# Antibody Fv design against Brassica BnaA02g06230D

## The site and the starting interface

This site on the Brassica protein BnaA02g06230D posed a problem of mixed chemistry. A cluster of arginines lay beside a stretch of aromatic side chains with an aspartate among them, so a binder had to accommodate both signs of charge and nonpolar surface within one footprint. All structures and effects on binding described here were computed by a predictive model, and none was measured at the bench.

Target sequence: MNNLITFMLITVMCFSSKRTSGCNLVEFQNQLEPPRSVKVNCTSNKKETISVQEIKFNGKYNFPVRERGSGDRIVWHCYLRDGNHFIDIWRAYRGASRKRCNQIRAYIVKSDAVRLVRNNEPTKQSFVWMLAQLSSIRN

Starting Fv: VH: QVQLVQSGAEVKKPGASVKVSCKASGYTFTNHRMHWVRQAPGQGLEWMGRINPKTGVTKYAPRLQDRVTMTRDTSTSTVYMELSSLRSEDTAVYYCARDDDGTFAYWGQGTTVTVSS VL: DVVMTQSPLSLPVTLGQPASISCKSSQSLLDDDGDNELNWFQQRPGQSPRRLIYWGDPRGSGVPDRFSGSGSGTDFTLKISRVEAEDVGVYYCMQSEHVPFTFGQGTRLEIK

Folding the sequences together gives this model.
Amino acid sequence: MNNLITFMLITVMCFSSKRTSGCNLVEFQNQLEPPRSVKVNCTSNKKETISVQEIKFNGKYNFPVRERGSGDRIVWHCYLRDGNHFIDIWRAYRGASRKRCNQIRAYIVKSDAVRLVRNNEPTKQSFVWMLAQLSSIRN
Amino acid sequence: QVQLVQSGAEVKKPGASVKVSCKASGYTFTNHRMHWVRQAPGQGLEWMGRINPKTGVTKYAPRLQDRVTMTRDTSTSTVYMELSSLRSEDTAVYYCARDDDGTFAYWGQGTTVTVSS
Amino acid sequence: DVVMTQSPLSLPVTLGQPASISCKSSQSLLDDDGDNELNWFQQRPGQSPRRLIYWGDPRGSGVPDRFSGSGSGTDFTLKISRVEAEDVGVYYCMQSEHVPFTFGQGTRLEIK
Repeated sequence: MNNLITFMLITVMCFSSKRTSGCNLVEFQNQLEPPRSVKVNCTSNKKETISVQEIKFNGKYNFPVRERGSGDRIVWHCYLRDGNHFIDIWRAYRGASRKRCNQIRAYIVKSDAVRLVRNNEPTKQSFVWMLAQLSSIRN
Repeated sequence: QVQLVQSGAEVKKPGASVKVSCKASGYTFTNHRMHWVRQAPGQGLEWMGRINPKTGVTKYAPRLQDRVTMTRDTSTSTVYMELSSLRSEDTAVYYCARDDDGTFAYWGQGTTVTVSS
Repeated sequence: DVVMTQSPLSLPVTLGQPASISCKSSQSLLDDDGDNELNWFQQRPGQSPRRLIYWGDPRGSGVPDRFSGSGSGTDFTLKISRVEAEDVGVYYCMQSEHVPFTFGQGTRLEIK
């Protein structure tokens, strides 16, 4: 009997009253095996930043996203690091042409891949770990 | 403001190599992938590949994979594209273009490479 | 590779009149979020390409509102509501859903 399933329910604890800055979330849940930390940082096309966050095993980190509506849509790019391995999620969140609420994008971080769960439903979207290339122009 | 400044024109013989540079300024160099696109005289555009300047990881068009190498130098905010075993059909203008949210908002001025015997 | 087919390849237009350019892809350009990975570029004579439209319909920064994109999946259209003299050039569609990224053949717009 081998039950390694950790139930990581996406519990949107929207402390959201109307004052909470966003009703949409990007979340990272660390399920790496063997247990270890993962680092994440993010930037948006509107020059917003999430500085490096260290997510301990079985922990999570999330941040709110405000939809901007029509015009230039908000896009978040996130970079995950597990030692010398990385994943770029170039569109960790992509806004719609209209304002939305209750959009939740949870990225489940595992050793074989990171997988998107959108609004509590698994998706086919997955991201494979890549080895960081240390080369520069050798000059 | 974002600028992409490429190296000057090159004239090469068949079988040689060429290395084109693209120096970025006005933004955080490592936050955007860089693409290379070429255009033969009187012809359309051809995507050659891209590089992630943070990690150095590349992806190349399959037609060119055996001959193209893309590198970067983060200390100078410069990407490089090298094309080897040049043929006359490699005569083209070569552009770098910054990846902006899955699209190309900023382009270099272009570098003319002429391959003739 | 995804084949991008533009029509027409040559488009003479009377100043002030509308223009329409078709772009068809051999595969769907819808991503997992339901957005189209279809881009439109303008290349004026002697210049680098300039982004007009991305993801099928949003305009790039500084692009006049007389340019609009429409379509979904495999069929896309670029429209210019009233052609101006500065619109002369070659227009390209590009798909960014499938590697390698591929361009249409280009449509040369001229004032007749």

Residues are numbered sequentially along each chain, without an antibody numbering scheme. In the starting model, the acidic light-chain CDR-L1 faced target Arg73, Arg91, Arg94, Arg105 and Arg118, while the heavy chain covered target Tyr79, Phe86, Asp88 and Trp90. A script chose the changes, and each round was compared with the reference, meaning the best design up to that point.

## The loops near target Val75 and Trp90

In round 1, the heavy-chain D101Q variant was predicted to be a far weaker binder than the reference. Asp101, in CDR-H3, had rested against target Val75. Glutamine lengthened the side chain and removed its charge, and the variant could not be placed reliably on the target, leaving no new contacts to interpret. The starting design stayed the reference.

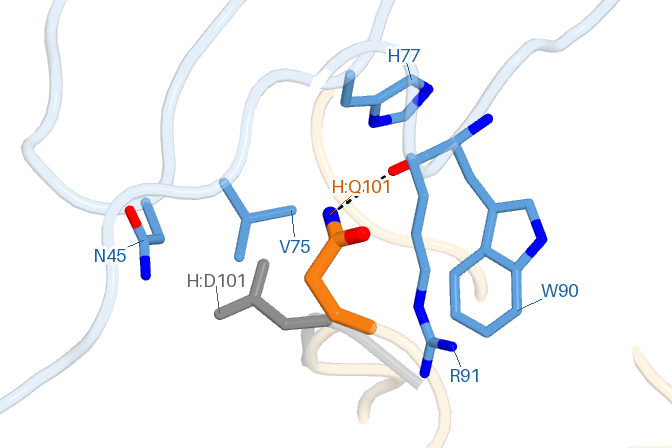
Heavy-chain D101Q is shown with the old side chain in gray, the new one in orange, and target Asn45, Val75, His77, Trp90 and Arg91 in blue. Here and below, any dashes link polar atoms that lie close in one sampled model; the text goes by what most predictions agree on, which may be fewer bonds.

Round 2 combined heavy-chain N31H with light-chain R59N, and the expected effect on affinity was severely detrimental. Heavy-chain Asn31, in CDR-H1, had only grazed target Thr43, His77 and Trp90, while light-chain Arg59, in CDR-L2, had no consistent partner. No dependable complex emerged, and such sparse earlier contacts did not explain the loss. Neither change was kept.

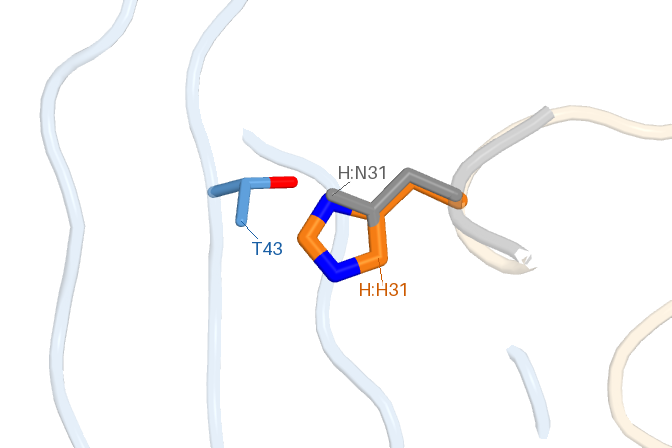
Heavy-chain N31H is shown near target Thr43, with the variant laid onto the earlier pose.

After heavy-chain D101T in round 3, the computed affinity was lower, though the drop was smaller than with glutamine. Where aspartate had met target Val75, threonine left the binding arrangement uncertain. Both replacements were neutral, which suggested that negative charge mattered here on so basic a surface. Aspartate was retained.

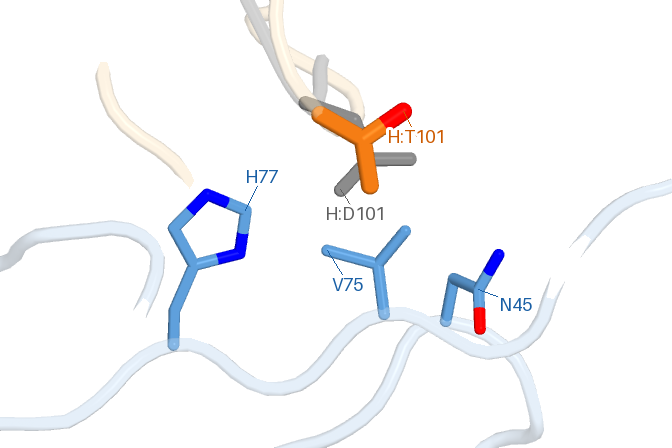
Heavy-chain D101T is shown with target Asn45, Val75 and His77.

## CDR-H2 at target Asp88 and CDR-L2 at target Arg73

Round 4 made the heavy-chain change K54R, and the predicted outcome was a large improvement in binding. Lys54, in CDR-H2, had lain against target Tyr79. Arginine preserved that contact and added a salt bridge to target Asp88, probably because its longer side chain and broad guanidinium group could reach the carboxylate without leaving the ring. Light-chain Asp33 also gained a hydrogen bond to target Gln125. This variant became the reference.

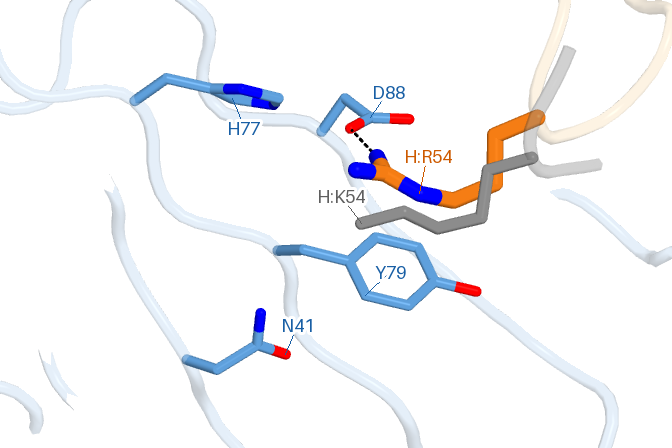
Heavy-chain K54R is shown with target Asn41, His77, Tyr79 and Asp88.

The thing to know about round 5, light-chain P58T with light-chain F101W, was that it strengthened the modelled interaction. Pro58, in CDR-L2, had hardly reached target Arg73, whereas threonine packed against it and formed a hydrogen bond. Position 101, in CDR-L3, had no lasting target contact with either side chain.

Elsewhere, heavy-chain Asp101 traded a backbone hydrogen bond with target Arg91 for one with Arg94, to which it also formed a salt bridge. Light-chain Asp33 paired with target Arg91 and released Gln125, and light-chain Asp35 lost its packing on target Arg94. Threonine offered the more direct explanation, but neither change was tested alone. Both were carried forward.

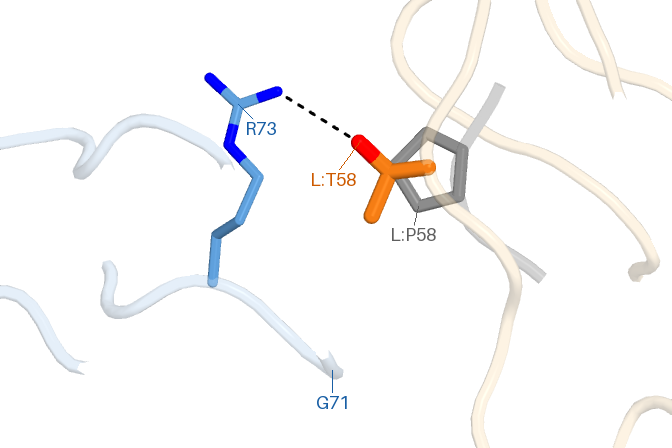
Light-chain P58T is shown with target Gly71 and Arg73.

Bearing heavy-chain N31T and N52Y, the round 6 variant was predicted to bind much less strongly. Position 31 remained marginal. In CDR-H2, Tyr52 kept the asparagine's hydrogen bond to target Asp88 and its contact with Trp90, and also pressed against Asp88. Light-chain Asp33 regained its bond to target Gln125. These contacts did not account for the decline, although crowding by the ring was possible. The pair was dropped.

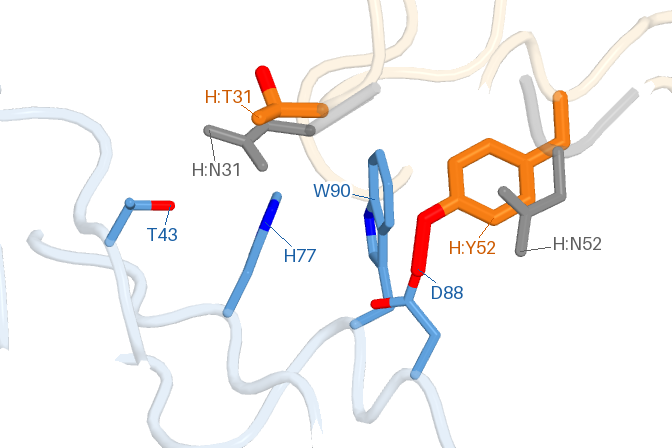
Heavy-chain N52Y and N31T are shown with target Thr43, His77, Asp88 and Trp90.

Against the reference, the heavy-chain R54L variant of round 7 was expected to be much the weaker binder. Leucine still met target Tyr79 and added contact with Ile89, but the salt bridge to Asp88 disappeared. Nonpolar packing apparently could not replace that charge pair, so arginine stayed.

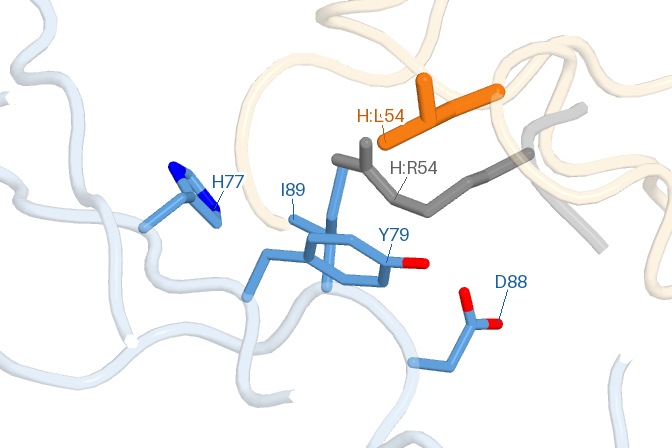
Heavy-chain R54L is shown with target His77, Tyr79, Asp88 and Ile89.

## The light chain and the arginine cluster

Round 8 paired heavy-chain T55S with light-chain E37W, and the computed effect on affinity was strongly detrimental. Glu37, in CDR-L1, had formed salt bridges with target Arg91 and Arg94, and tryptophan merely lay against them. Heavy-chain Ser55 settled onto target Phe86, which threonine had only brushed in the reference. The Fv shifted, light-chain Asp35 gained packing on target Arg94, and heavy-chain Asp101 lost its backbone hydrogen bond to that arginine. Lost charge pairing was a likely cause, though not an isolated one, and both changes were discarded.

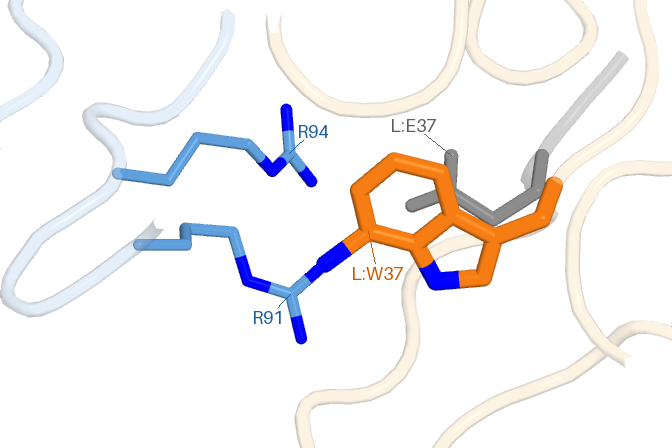
Light-chain E37W is shown with target Arg91 and Arg94.

After heavy-chain R33L and light-chain W55Q in round 9, the predicted affinity was lower. Leucine in CDR-H1 contacted target Trp90, as arginine had. Trp55, in CDR-L2, had spanned target Arg73, Val75 and Arg94; glutamine stayed against the arginines and hydrogen-bonded to Arg73, but lost Val75. The smaller nonpolar surface may have contributed, as may the heavy-chain change. The reference stood.

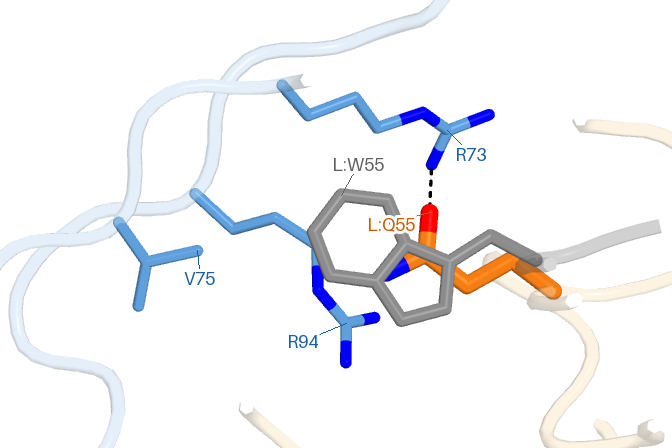
Light-chain W55Q is shown with target Arg73, Val75 and Arg94.

Round 10 introduced heavy-chain N31S and light-chain T58D, and the modelled outcome for binding was an improvement. Serine skimmed target Thr43, His77 and Trp90 just as asparagine had. Aspartate replaced threonine's hydrogen bond and packing at target Arg73 with a salt bridge. That added charge pairing was the most visible explanation, although a contribution from serine could not be excluded. Both changes entered the reference.

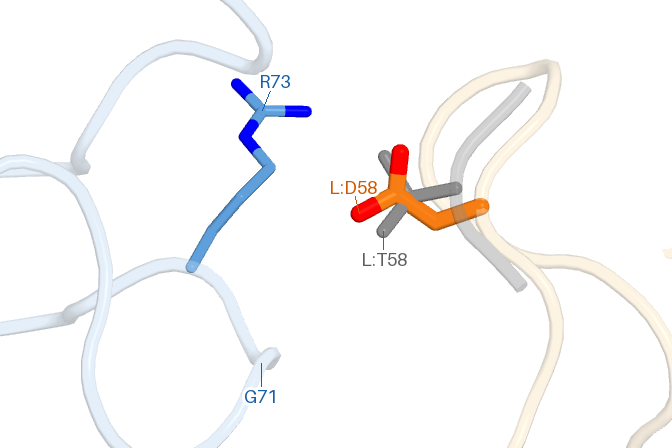
Light-chain T58D is shown with target Gly71 and Arg73.

## The flanks at target Asp88 and Arg73

With heavy-chain R54I and light-chain D58K, the round 11 variant was predicted to bind far less strongly. The salt bridges from these positions to target Asp88 and Arg73 vanished. Isoleucine made only glancing contact with target His77, and lysine with Gly71 and Ser97, perhaps because Arg73 repelled it.

The Fv moved, bringing heavy-chain Thr55 onto target Tyr79 and heavy-chain Val57 onto target Phe86 and Met130. Heavy-chain Arg72 lost its hydrogen bond to target Gln133, while target Arg91 lost packing from heavy-chain Asp101 and its salt bridge with light-chain Asp33. Neither change was kept.

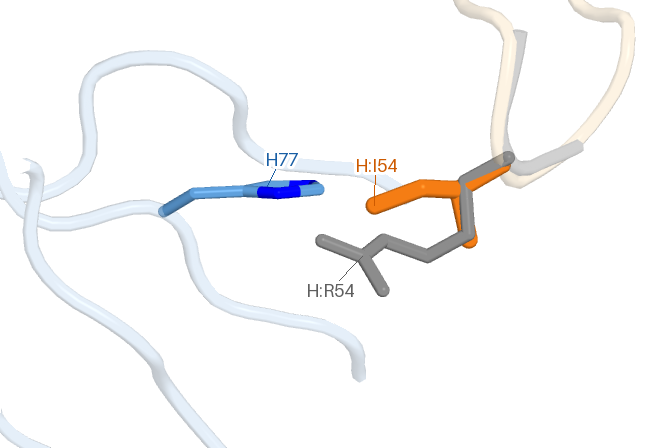
Heavy-chain R54I is shown near target His77, with the old binder laid onto the new pose.

In round 12, the variant with heavy-chain N52F and light-chain W55M was computed to be a far weaker binder than the reference. Phenylalanine touched target Asp88 and Trp90 but could not supply asparagine's hydrogen bond. Since tyrosine had kept that bond and also appeared in a poor variant, bulk was the more consistent suspect. Methionine held target Arg73 and Arg94 but missed Val75. New light-chain contacts, including a hydrogen bond from Tyr54 to the backbone of target Arg73, came with the loss of the heavy-chain Arg72 bond to target Gln133. The pair was set aside with its effects unseparated.

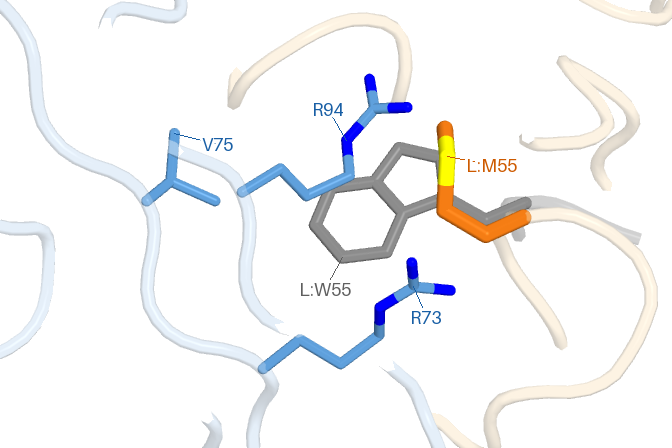
Light-chain W55M is shown with target Arg73, Val75 and Arg94.

## CDR-H1 and the surroundings of target Arg94

For heavy-chain S31V with light-chain E37R in round 13, the expected effect on affinity was highly detrimental. Serine had been peripheral, whereas glutamate had paired with target Arg91 and Arg94. The variant had no trustworthy placement, so repulsion between the new arginine and the cluster remained an inference. The reference was unchanged.

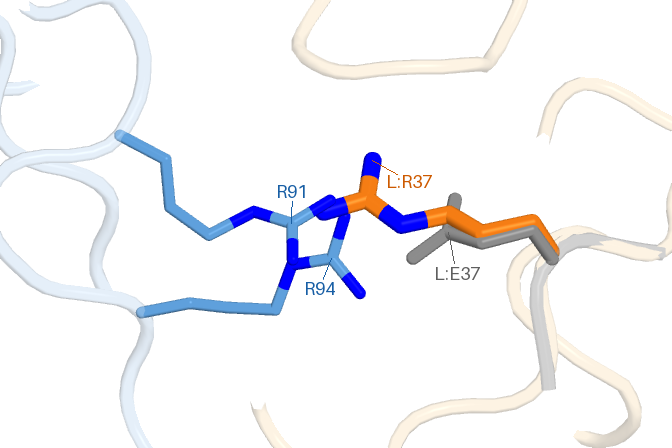
Light-chain E37R is shown with target Arg91 and Arg94, with the variant laid onto the earlier pose.

After heavy-chain S31E and R33W in round 14, the modelled affinity was lower. Glutamate turned a faint contact with target Thr43 into packing and a hydrogen bond, and tryptophan took arginine's place against target Trp90. However, heavy-chain Asn52 lost its hold on target Asp88 and Trp90. The altered CDR-H1 may have disturbed its neighbouring loop, and the changes were not retained.

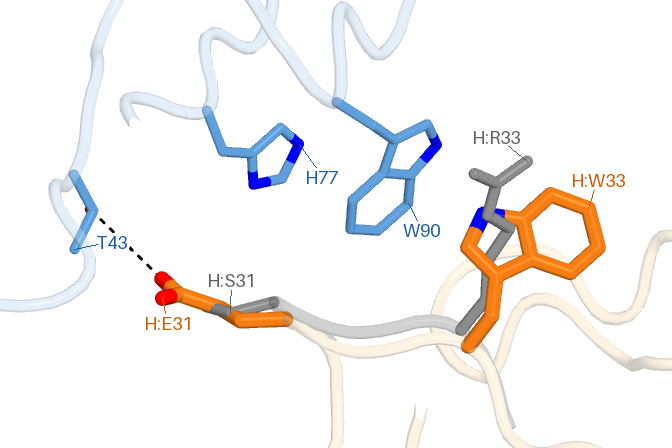
Heavy-chain S31E and R33W are shown with target Thr43, His77 and Trp90.

Round 15 brought heavy-chain R54M and light-chain D35E, and the predicted outcome was a steep decline in binding. Methionine kept target Tyr79 but gave up the salt bridge to Asp88. In CDR-L1, aspartate had paired with target Arg73 and Arg94; the longer glutamate still paired with Arg73 but only packed against Arg94. Heavy-chain Asp101 also lost its polar links to target Arg94, and heavy-chain Arg72 its bond to target Gln133. Extra packing on target Tyr79, Phe86 and Gln125 evidently did not compensate, and both changes were dropped.

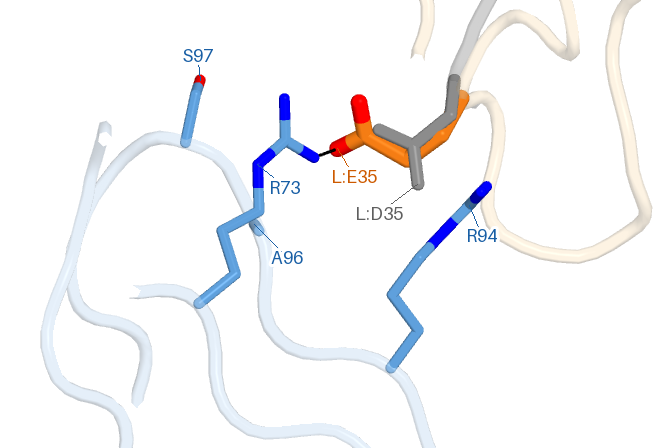
Light-chain D35E is shown with target Arg73, Arg94, Ala96 and Ser97.

The point about light-chain W55D, in round 16, was that it greatly weakened the computed interaction. Aspartate formed salt bridges with target Arg73 and Arg94 at the expense of tryptophan's packing on them and on Val75. Light-chain Tyr54 gained a hydrogen bond to the backbone of target Arg73, but polar links from heavy-chain Arg72, heavy-chain Asp101 and light-chain Asp33 to target Gln133, Arg94 and Arg91, respectively, were lost. This single change suggested that a broad ring was worth more here than another negative charge. Tryptophan stayed.

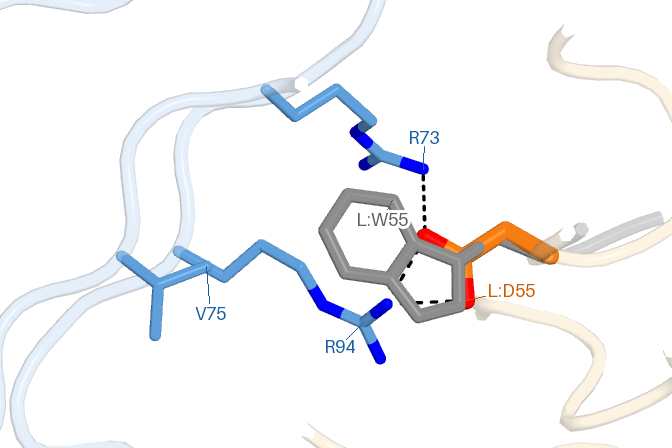
Light-chain W55D is shown with target Arg73, Val75 and Arg94.

Carrying heavy-chain T30V and R33Y, the round 17 variant was expected to bind much less strongly. In CDR-H1, threonine had grazed target His77 and Trp90, and valine grazed only Trp90. Tyrosine rested on target Trp90 as arginine had. These small differences left the large loss unexplained, and neither change was adopted.

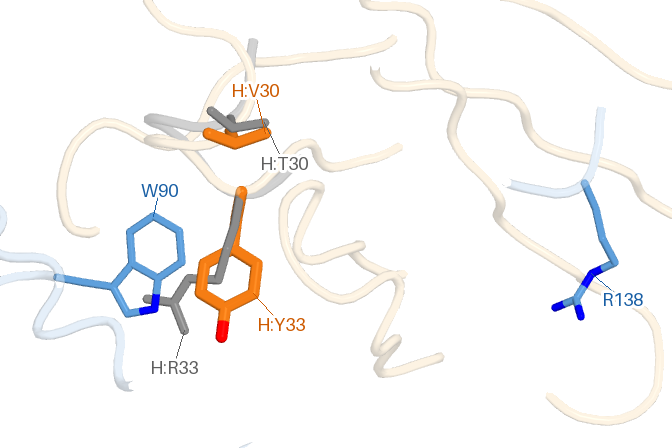
Heavy-chain R33Y and T30V are shown with target Trp90 and Arg138.

## The whole interface

The best design overall was the reference from round 10, predicted to bind far better than the start. It carried heavy-chain N31S and K54R, together with light-chain P58D (by way of threonine) and F101W.

Final Fv: VH: QVQLVQSGAEVKKPGASVKVSCKASGYTFTSHRMHWVRQAPGQGLEWMGRINPRTGVTKYAPRLQDRVTMTRDTSTSTVYMELSSLRSEDTAVYYCARDDDGTFAYWGQGTTVTVSS VL: DVVMTQSPLSLPVTLGQPASISCKSSQSLLDDDGDNELNWFQQRPGQSPRRLIYWGDDRGSGVPDRFSGSGSGTDFTLKISRVEAEDVGVYYCMQSEHVPWTFGQGTRLEIK

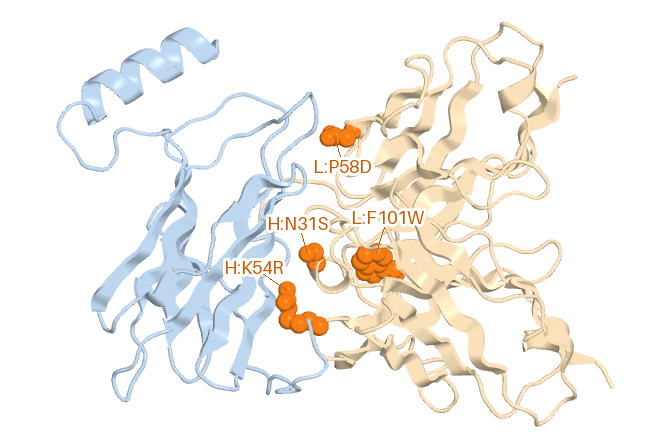
The final complex is shown with the target in pale blue, the binder in pale orange, and side chains that differ from the start as orange spheres.

Across the target's arginine cluster, the predictions favored an acidic surface. Light-chain Asp31, Asp33, Asp35 and Glu37 supplied it together with heavy-chain Asp101, and light-chain Asp58 extended it at target Arg73. The exception was light-chain position 55, where they favored tryptophan lying across target Arg73, Val75 and Arg94.

On the aromatic side, the clearest preference was for arginine at heavy-chain position 54, which engaged target Tyr79 and Asp88 at once. Paired changes gave softer support for a compact, hydrogen-bonding asparagine at heavy-chain position 52 and for arginine at heavy-chain position 33, against target Trp90. The separate value of heavy-chain Ser31 and light-chain Trp101 remained unknown.

The predictions argued against neutralizing or reversing the acidic positions, placing nonpolar residues at heavy-chain position 54, putting aromatic rings at heavy-chain positions 33 or 52, and shrinking light-chain Trp55. They favored new charge pairs where the main packing contacts and the surrounding polar network stayed in place.